The binder, a nanobody, covered a helical surface of a PE domain-containing protein from Methylococcaceae. On this surface, methionines and other nonpolar side chains lay alongside acidic and small polar residues.

Target sequence: MNADPQQIVVLVDARTAAIEELDDSILMETAGVAMALDKLRESLDQVAAHLDNREFEKASHVGYQDVAHNFVFVQRTLAGLQTAVHQKEALISSIAEAAHAAYEDVAPHVERRMQSAVKKSGVPVTHDNLD

Starting nanobody: EVQLVESGGGLVQPGRSLTLSCAASGFTLSEEESGWYRQAPGKQRELVAAIMSDSTYGADSVKGRFTISRDNAKNSIYLQMNSLRPEDTALYYCAIFKYGIGGGGVFRKNNYWGQGTQVTVSS

Here is the predicted structure of the unmutated complex.
């Protein structure tokens, strides 16, 4: 692929903007998980308090109504966060692939220039100084 | 078409209070994930406070000072900001995350933003 530097810059800019929108979404999804965990913790504390007071019917009611509901809420918010993080990772990988492809288009020219500099200076080119 | 309009920003002295308002139109506010973000110059946007159903969230930097609320009758969300500090200076944005499918989903695919209202805290 013949890499046009301007096309690569446009591609990277577009994907960077998409990552920034995902960062905003990840912030909201993280807050959602925190809110869900706080609700679950609150209902678990209520069960514990009822058990400490030997209020077994009330403890059972909170368990079936609130704890179960809040656990599902945690699962849903976690799935949302996982989805947003996965989308961000995919976009980052696509930027890395685009950057690698651009480097491969330029790399023969860089290597030829370095080999010319080595012949003038006498310093050998090794893969350690190309890494 | 969804529109969000923020208001209530301004220049205030440290230690004072402001209330930000976000009026939604084209969308009936109910239990959607909504929140306030802020962005200081040269910084990434950060989530300040969020509300989802009955639950609220506040970032650690503003916890105990800022309170988010929702008034479905006025189709609005609010941010009460108390004990304001110079580091709270930023452009504040309201955001609403619309349900993904049929109003029953928890996950968002669409984010709606207002234009922002400036808050400047300076002595």
């Amino acid at each position: 692929m013949n890499a046009d530097p301007q096309q690569i810059v446009v591609l990277v800019d577009a994907r960077t903007a998409a990552i920034e929108e995902l960062d905003d979404s990840i912030l909201m999804e993280t807050a959602g998980v925190a809110m869900a965990l706080d609700k679950l913790r609150e209902s678990l504390d209520q069960v514990a308090a009822h058990l400490d007071n030997r209020e077994f019917e009330k403890a059972s009611h909170v368990g079936y109504q609130d704890v179960a509901h809040n656990f599902v809420f945690v699962q849903r918010t976690l799935a949302g966060l996982q989805t947003a993080v996965h989308q961000k990772e995919a976009l980052i990988s696509s930027i890395a692939e685009a950057a690698h492809a651009a480097y491969e288009d330029v790399a023969p020219h860089v290597e030829r220039r370095m080999q010319s500099a080595v012949k003038k200076s006498g310093v050998p080119v090794t893969h350690d100084n190309l890494d | 078409e969804v529109q969000l309009v923020e208001s209530g920003g301004g220049l205030v002295q440290p230690g004072r209070s402001l209330t930000l308002s976000c009026a939604a139109s084209g969308f009936t506010l109910s239990e959607e994930e909504s929140g306030w973000y802020r962005q200081a110059p040269g910084k990434q946007r950060e989530l300040v406070a969020a509300i989802m159903s009955d639950s609220t969230y506040g970032a650690d930097s503003v916890k105990g000072r800022f309170t988010i609320s929702r008034d479905n009758a006025k189709n609005s969300i609010y941010l009460q900001m108390n004990s304001l500090r110079p580091e709270d200076t930023a452009l504040y944005y309201c955001a609403i995350f619309k349900y993904g499918i049929g109003g029953g989903g928890v996950f968002r695919k669409n984010n709606y933003w207002g234009q922002g209202t400036q808050v400047t805290v300076s002595s």

All structures and outcomes described here were computed, and none was verified by experiment. Numbering runs sequentially along each chain rather than following an antibody scheme, and residues belong to the binder unless labelled as the target's.

In the starting design, the first lead, target M28 was surrounded by binder residues E33, Y37, L47, A50 and F97. Framework R45 formed a salt bridge with target D24, and CDR2 covered target M35.

## Step 1: T56L and N111R

T56 in CDR2 only grazed target M35, while N111 in CDR3 hydrogen-bonded to target S25. With T56L and N111R, predicted affinity decreased sharply, and the starting design was kept. The variant could not be placed reliably on the target, so no contacts explained the loss.

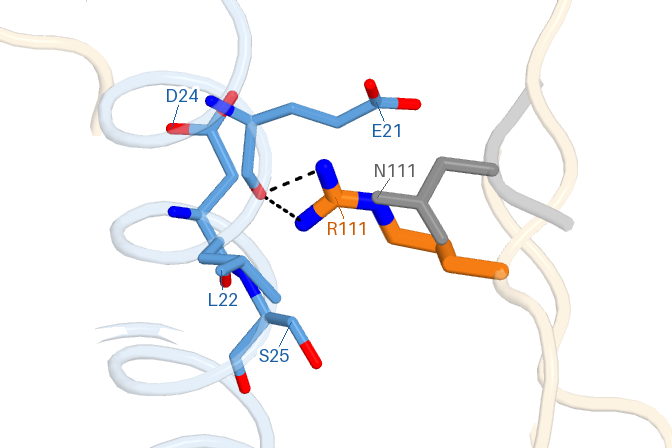
N111R is shown with the old side chain in gray, the new one in orange, and target E21, L22, D24 and S25 in blue. Here and below, any dashes link polar atoms that lie close in one sampled model; the discussion ignores those that don't recur across predictions.

## Step 2: A50I and T56Y

Two CDR2 residues were enlarged: A50, which rested against target M28, and T56, at the fringe of target M35. The pair was computed to be strongly unfavorable and was dropped. No dependable binding mode emerged. Crowding near the methionines was possible, but neither change was tested alone.

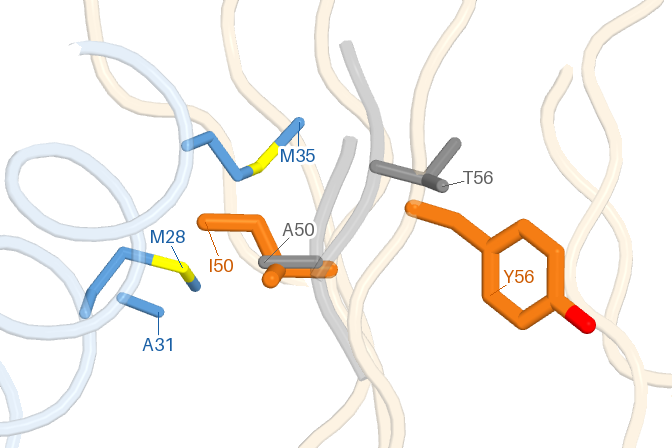
A50I and T56Y are shown with target M28, A31 and M35.

## Step 3: Y57W and K109V

Y57 in CDR2 lay against target A31, A34 and M35, whereas K109 in CDR3 had no consistent partner. Predicted affinity increased with Y57W and K109V, and this variant became the current lead.

W57 covered target A31 and M35, and V109 made no stable contact. Elsewhere, Y99 gained packing against target E29, while A50 loosened from target M28. The broad indole may have suited this nonpolar patch, although its effect could not be separated from that of K109V.

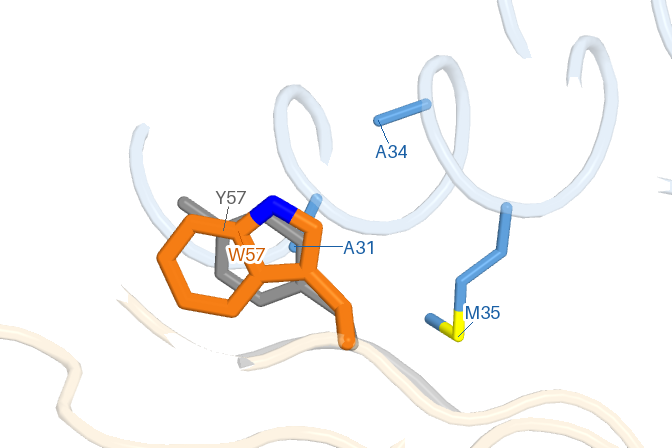
Y57W is shown with target A31, A34 and M35.

## Step 4: S55R and W57L

S55R replaced a small CDR2 residue touching target M35 and K39, and W57L removed the ring over target A31 and M35. A large decrease in predicted affinity followed, and the lead was unchanged. The modelled complex was too uncertain to interpret, though an arginine beside a target lysine and the loss of aromatic surface were both plausible costs.

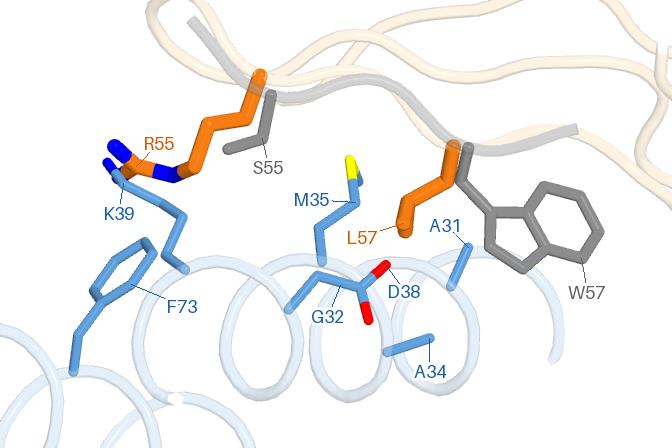
S55R and W57L, superimposed on the earlier design's pose, are shown with target A31, M35, D38 and K39.

## Step 5: E33L

E33 in CDR1 touched target M28, but its negative charge sat close to that of target E29. The single change E33L was computed to be favorable and was carried forward.

L33 packed against target M28, E29 and G32. Leucine probably relieved the charge repulsion while adding nonpolar surface beside the methionine. Nearby contacts also shifted: E31 reached target F73, for example, and Y99 lost its packing against target E29.

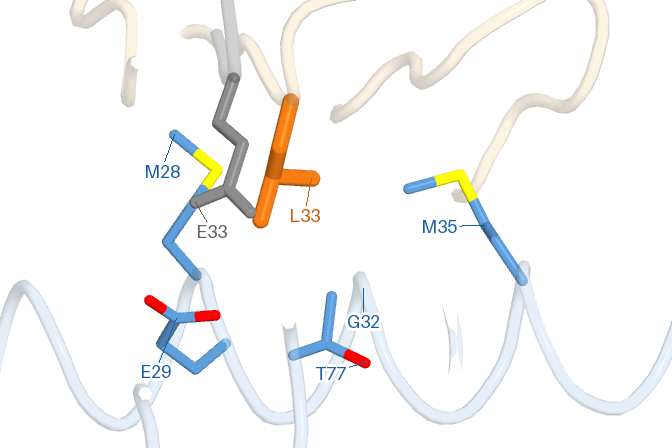
E33L is shown with target M28, E29 and G32.

## Step 6: M52Y, F97H and N111Y

M52 in CDR2 contacted target M35, A36, F73 and T77. In CDR3, F97 lay against target S25, M28 and E29, and N111 hydrogen-bonded to target S25. Together, M52Y, F97H and N111Y increased predicted affinity, and all three entered the current lead.

Y52 retained target M35, F73 and T77. H97 kept the phenylalanine's partners and added a hydrogen bond to target E29. Y111 rested on target L22 and S25 and hydrogen-bonded to target Q87, while Y99 and F107 gained contact with target G80. Rings bearing polar groups may have suited this mixed surface because they can both pack and hydrogen-bond, but no single change could be credited.

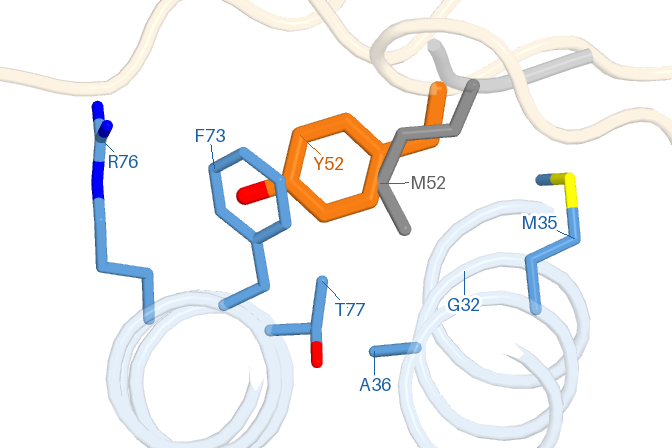
M52Y is shown with target M35, A36, F73 and T77.

## Step 7: L33F, Y99F and Y111I

L33 sat against target M28, E29 and G32. Y99 in CDR3 hydrogen-bonded to target E29 and also touched target R76, T77 and G80, while Y111 spanned target L22, S25 and Q87. The combination of L33F, Y99F and Y111I was computed to be unfavorable and was not kept.

F33 reached more of the target, but Y52 lost target M35 and T77, suggesting that the larger ring displaced its neighbor. I111 moved to target E21 and D24. The hydrogen bonds of both tyrosines disappeared, which may also have contributed.

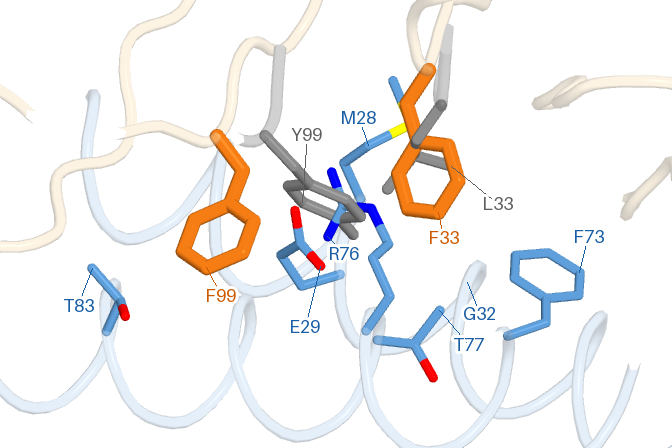
L33F and Y99F are shown with target M28, E29, G32, F73, R76 and T83.

## Step 8: L33H, S53Q and A95W

L33H put a polar ring where leucine met target M28, E29 and G32. S53Q lengthened a CDR2 residue touching target F73, and A95W enlarged a CDR3 residue just within reach of target M28. Predicted affinity fell steeply, and the changes were discarded. With no trustworthy arrangement of the complex, the cause remained unresolved.

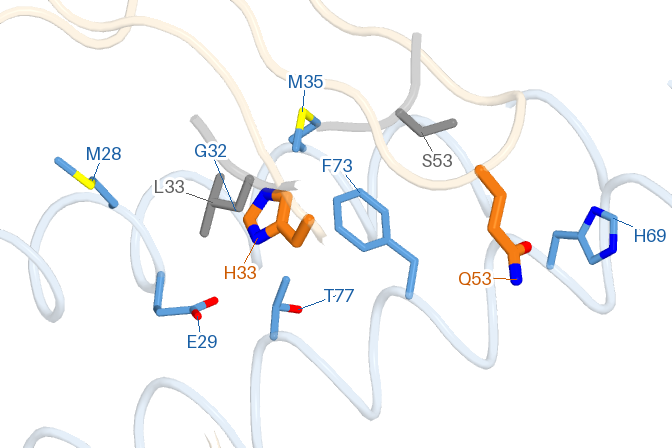
L33H and S53Q are shown with target M28, E29, G32 and F73.

## Step 9: G35E, S53N and S55R

G35 in CDR1 brushed target M28, S53 touched target F73, and S55 touched target M35. G35E, S53N and S55R were computed to be highly unfavorable together, so the current lead stood. The variant had no well-defined position on the target. Both designs containing S55R had now fared poorly, but burying a glutamate near target M28 was another possible cause here.

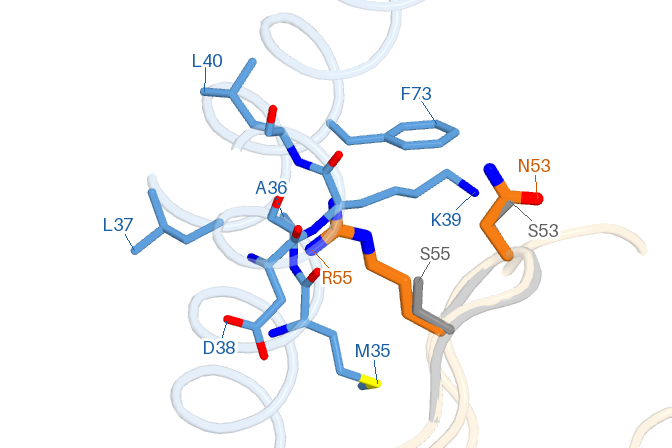
S55R and S53N, superimposed on the earlier design's pose, are shown with target M35, K39 and F73.

## Step 10: A50Y and V109D

A50 made only glancing contact with target M28, A31 and M35, and V109 had by now settled against target T83. Introducing A50Y and V109D greatly decreased predicted affinity, and neither was retained. No reliable contacts could be assigned. As in step 2, position 50 may have lacked room for a larger residue, although the new charge at 109 could also have been responsible.

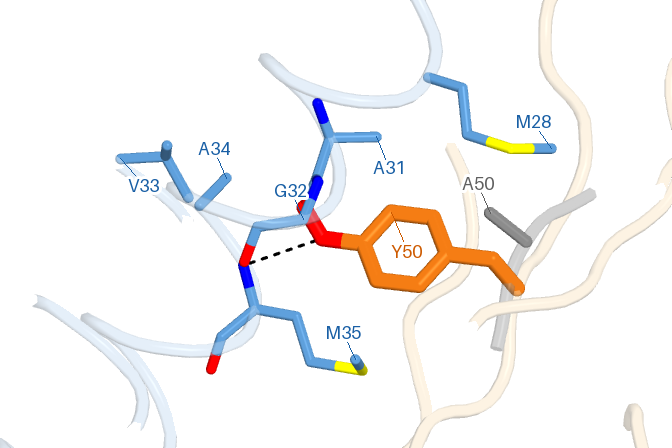
A50Y is shown with target M28, A31 and M35.

## Step 11: E31D and L33Y

In CDR1, E31D shortened the residue touching target F73, and L33Y enlarged the one on target M28, E29 and G32. The computed effect was strongly unfavorable, leaving the lead as it was.

D31 had no stable partner. Y33 hydrogen-bonded to the backbone of target M28 and G32 and spread onto target M35, F73 and T77. Meanwhile, Y52 lost target M35 and T77, and S53 lost target F73. As with phenylalanine, a large ring at 33 seemed to gain its contacts at the expense of CDR2.

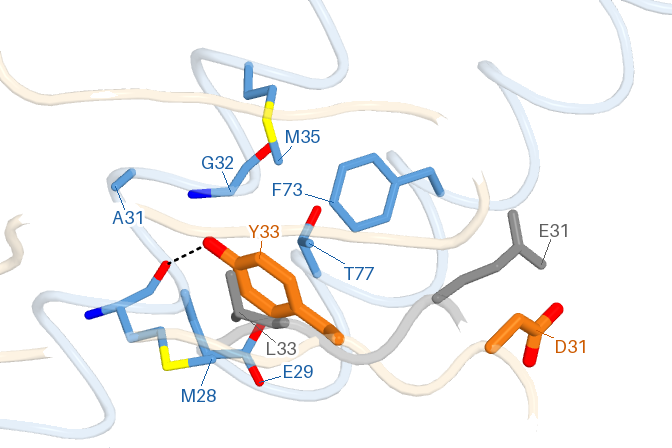
L33Y and E31D are shown with target M28, G32, M35, F73 and T77.

## Step 12: L33V

L33V alone shortened the side chain lying against target M28, E29 and G32. Predicted affinity decreased, and leucine stayed. V33 still touched target M28 and G32 but not target E29, and Y99 lost target G80. Nonpolar character was apparently not sufficient here without the reach of leucine.

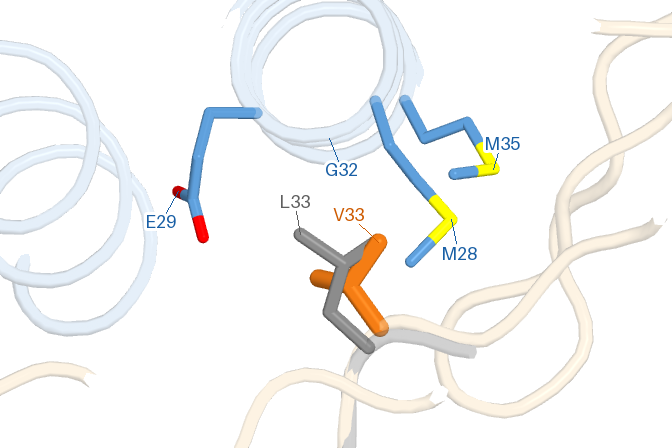
L33V is shown with target M28, E29, G32 and M35.

## Step 13: L33R and Y99W

L33R placed a positive charge at the site facing target M28, E29 and G32, while Y99W replaced the tyrosine hydrogen-bonded to target E29. The result was a large decrease in predicted affinity, and the pair was set aside.

R33 formed a salt bridge with target E29 but left target M28 and G32. W99 touched only target G80 and T83, and the salt bridge between D54 and target K39 was lost. The new charge pair apparently did not make up for the missing packing and polar contacts.

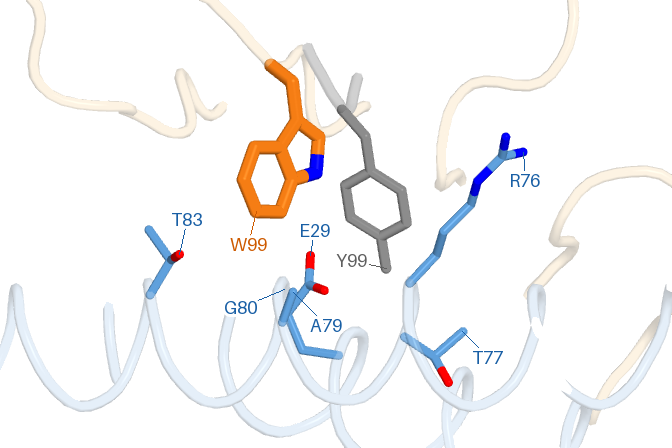
Y99W is shown with target E29, R76, T77, G80 and T83.

## Step 14: A95V and Y99F

A95 scarcely reached target M28, whereas Y99 linked target E29 with target R76, T77 and G80. A95V with Y99F was computed to be very unfavorable and was not adopted.

V95 packed against target M28. F99, lacking the hydroxyl, lost the hydrogen bond and touched only target R76 and A79, and F107 lost target G80. The hydroxyl may have helped to position CDR3, although crowding by V95 could not be excluded.

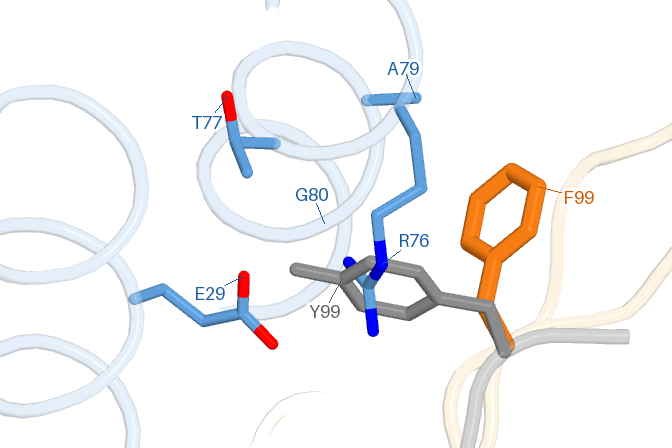
Y99F is shown with target E29, R76, T77, A79 and G80.

## Step 15: H97G and Y99L

H97 and Y99 both hydrogen-bonded to target E29, and H97 also lay against target S25 and M28. Predicted affinity decreased with H97G and Y99L, so both rings were retained.

G97 made no lasting contact, and L99 shifted to target A79, G80 and T83. Losing both bonds to the glutamate was a likely cost, but the contacts did not explain why the decrease was smaller than in step 14.

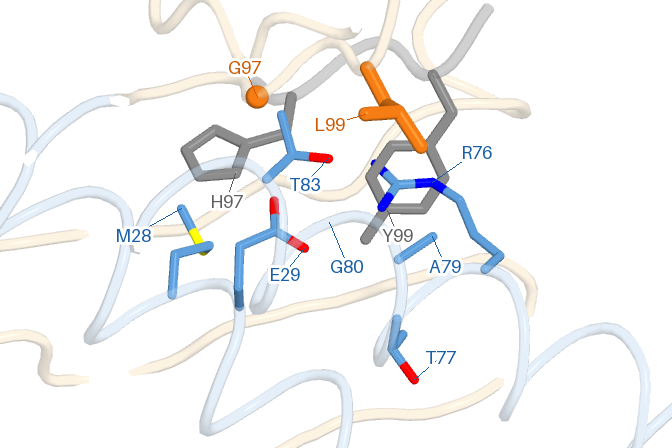
Y99L and H97G are shown with target M28, E29, A79, G80 and T83.

## Step 16: E31D

E31D, now made alone, shortened the acidic residue resting on target F73. Predicted affinity was essentially unchanged, and the current lead kept E31. D31 preserved the contact, suggesting that either length was tolerated. This pointed to L33Y as the main source of the loss in step 11.

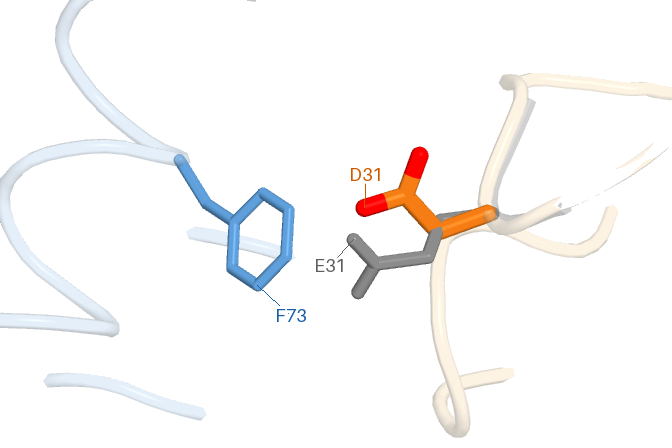
E31D is shown with target F73.

## The final design

The best design overall came from step 6 and carried E33L, M52Y, Y57W, F97H, K109V and N111Y. Its predicted affinity was far higher than that of the starting design, and its interface was modelled with moderate confidence.

Final sequence: EVQLVESGGGLVQPGRSLTLSCAASGFTLSEELSGWYRQAPGKQRELVAAIYSDSTWGADSVKGRFTISRDNAKNSIYLQMNSLRPEDTALYYCAIHKYGIGGGGVFRVNYYWGQGTQVTVSS

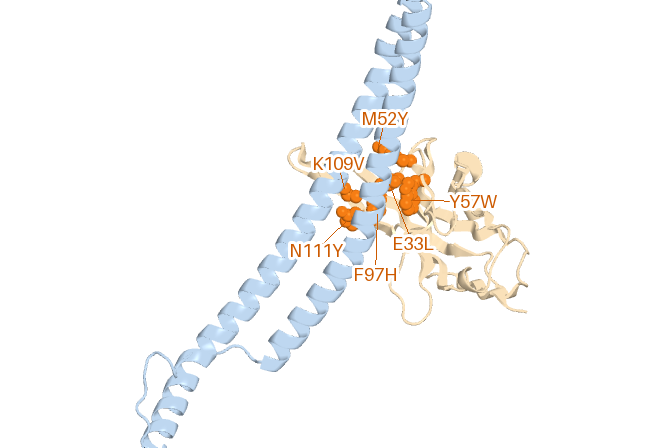
The whole final complex is shown with the target in pale blue, the binder in pale orange, and side chains that differ from the start as orange spheres.

## What the predictions favored

At the center of the site, the predictions favored a medium-sized nonpolar residue at binder position 33, against target M28, E29 and G32. This was the best-isolated preference, since leucine outperformed both glutamate and valine in single changes. Designs with a ring or an arginine there all lost predicted affinity, though each carried other changes.

Around this center, the favored design used aromatic side chains, on evidence from combined changes. W57 and Y52 covered the patch formed by target A31, M35 and F73. H97 and Y99 hydrogen-bonded to target E29, as Y111 did to target Q87. Framework Y37, R45, L47 and W113, never varied, held the region around target D24 and M28, and D54 paired with target K39.

The predictions argued against placing an acid beside target E29 and, less directly, against replacing Y99 or enlarging the small binder residues at 35, 50, 53, 55, 56 and 95. They favored side chains that fitted alongside their neighbors over those that gained contacts while their neighbors lost them.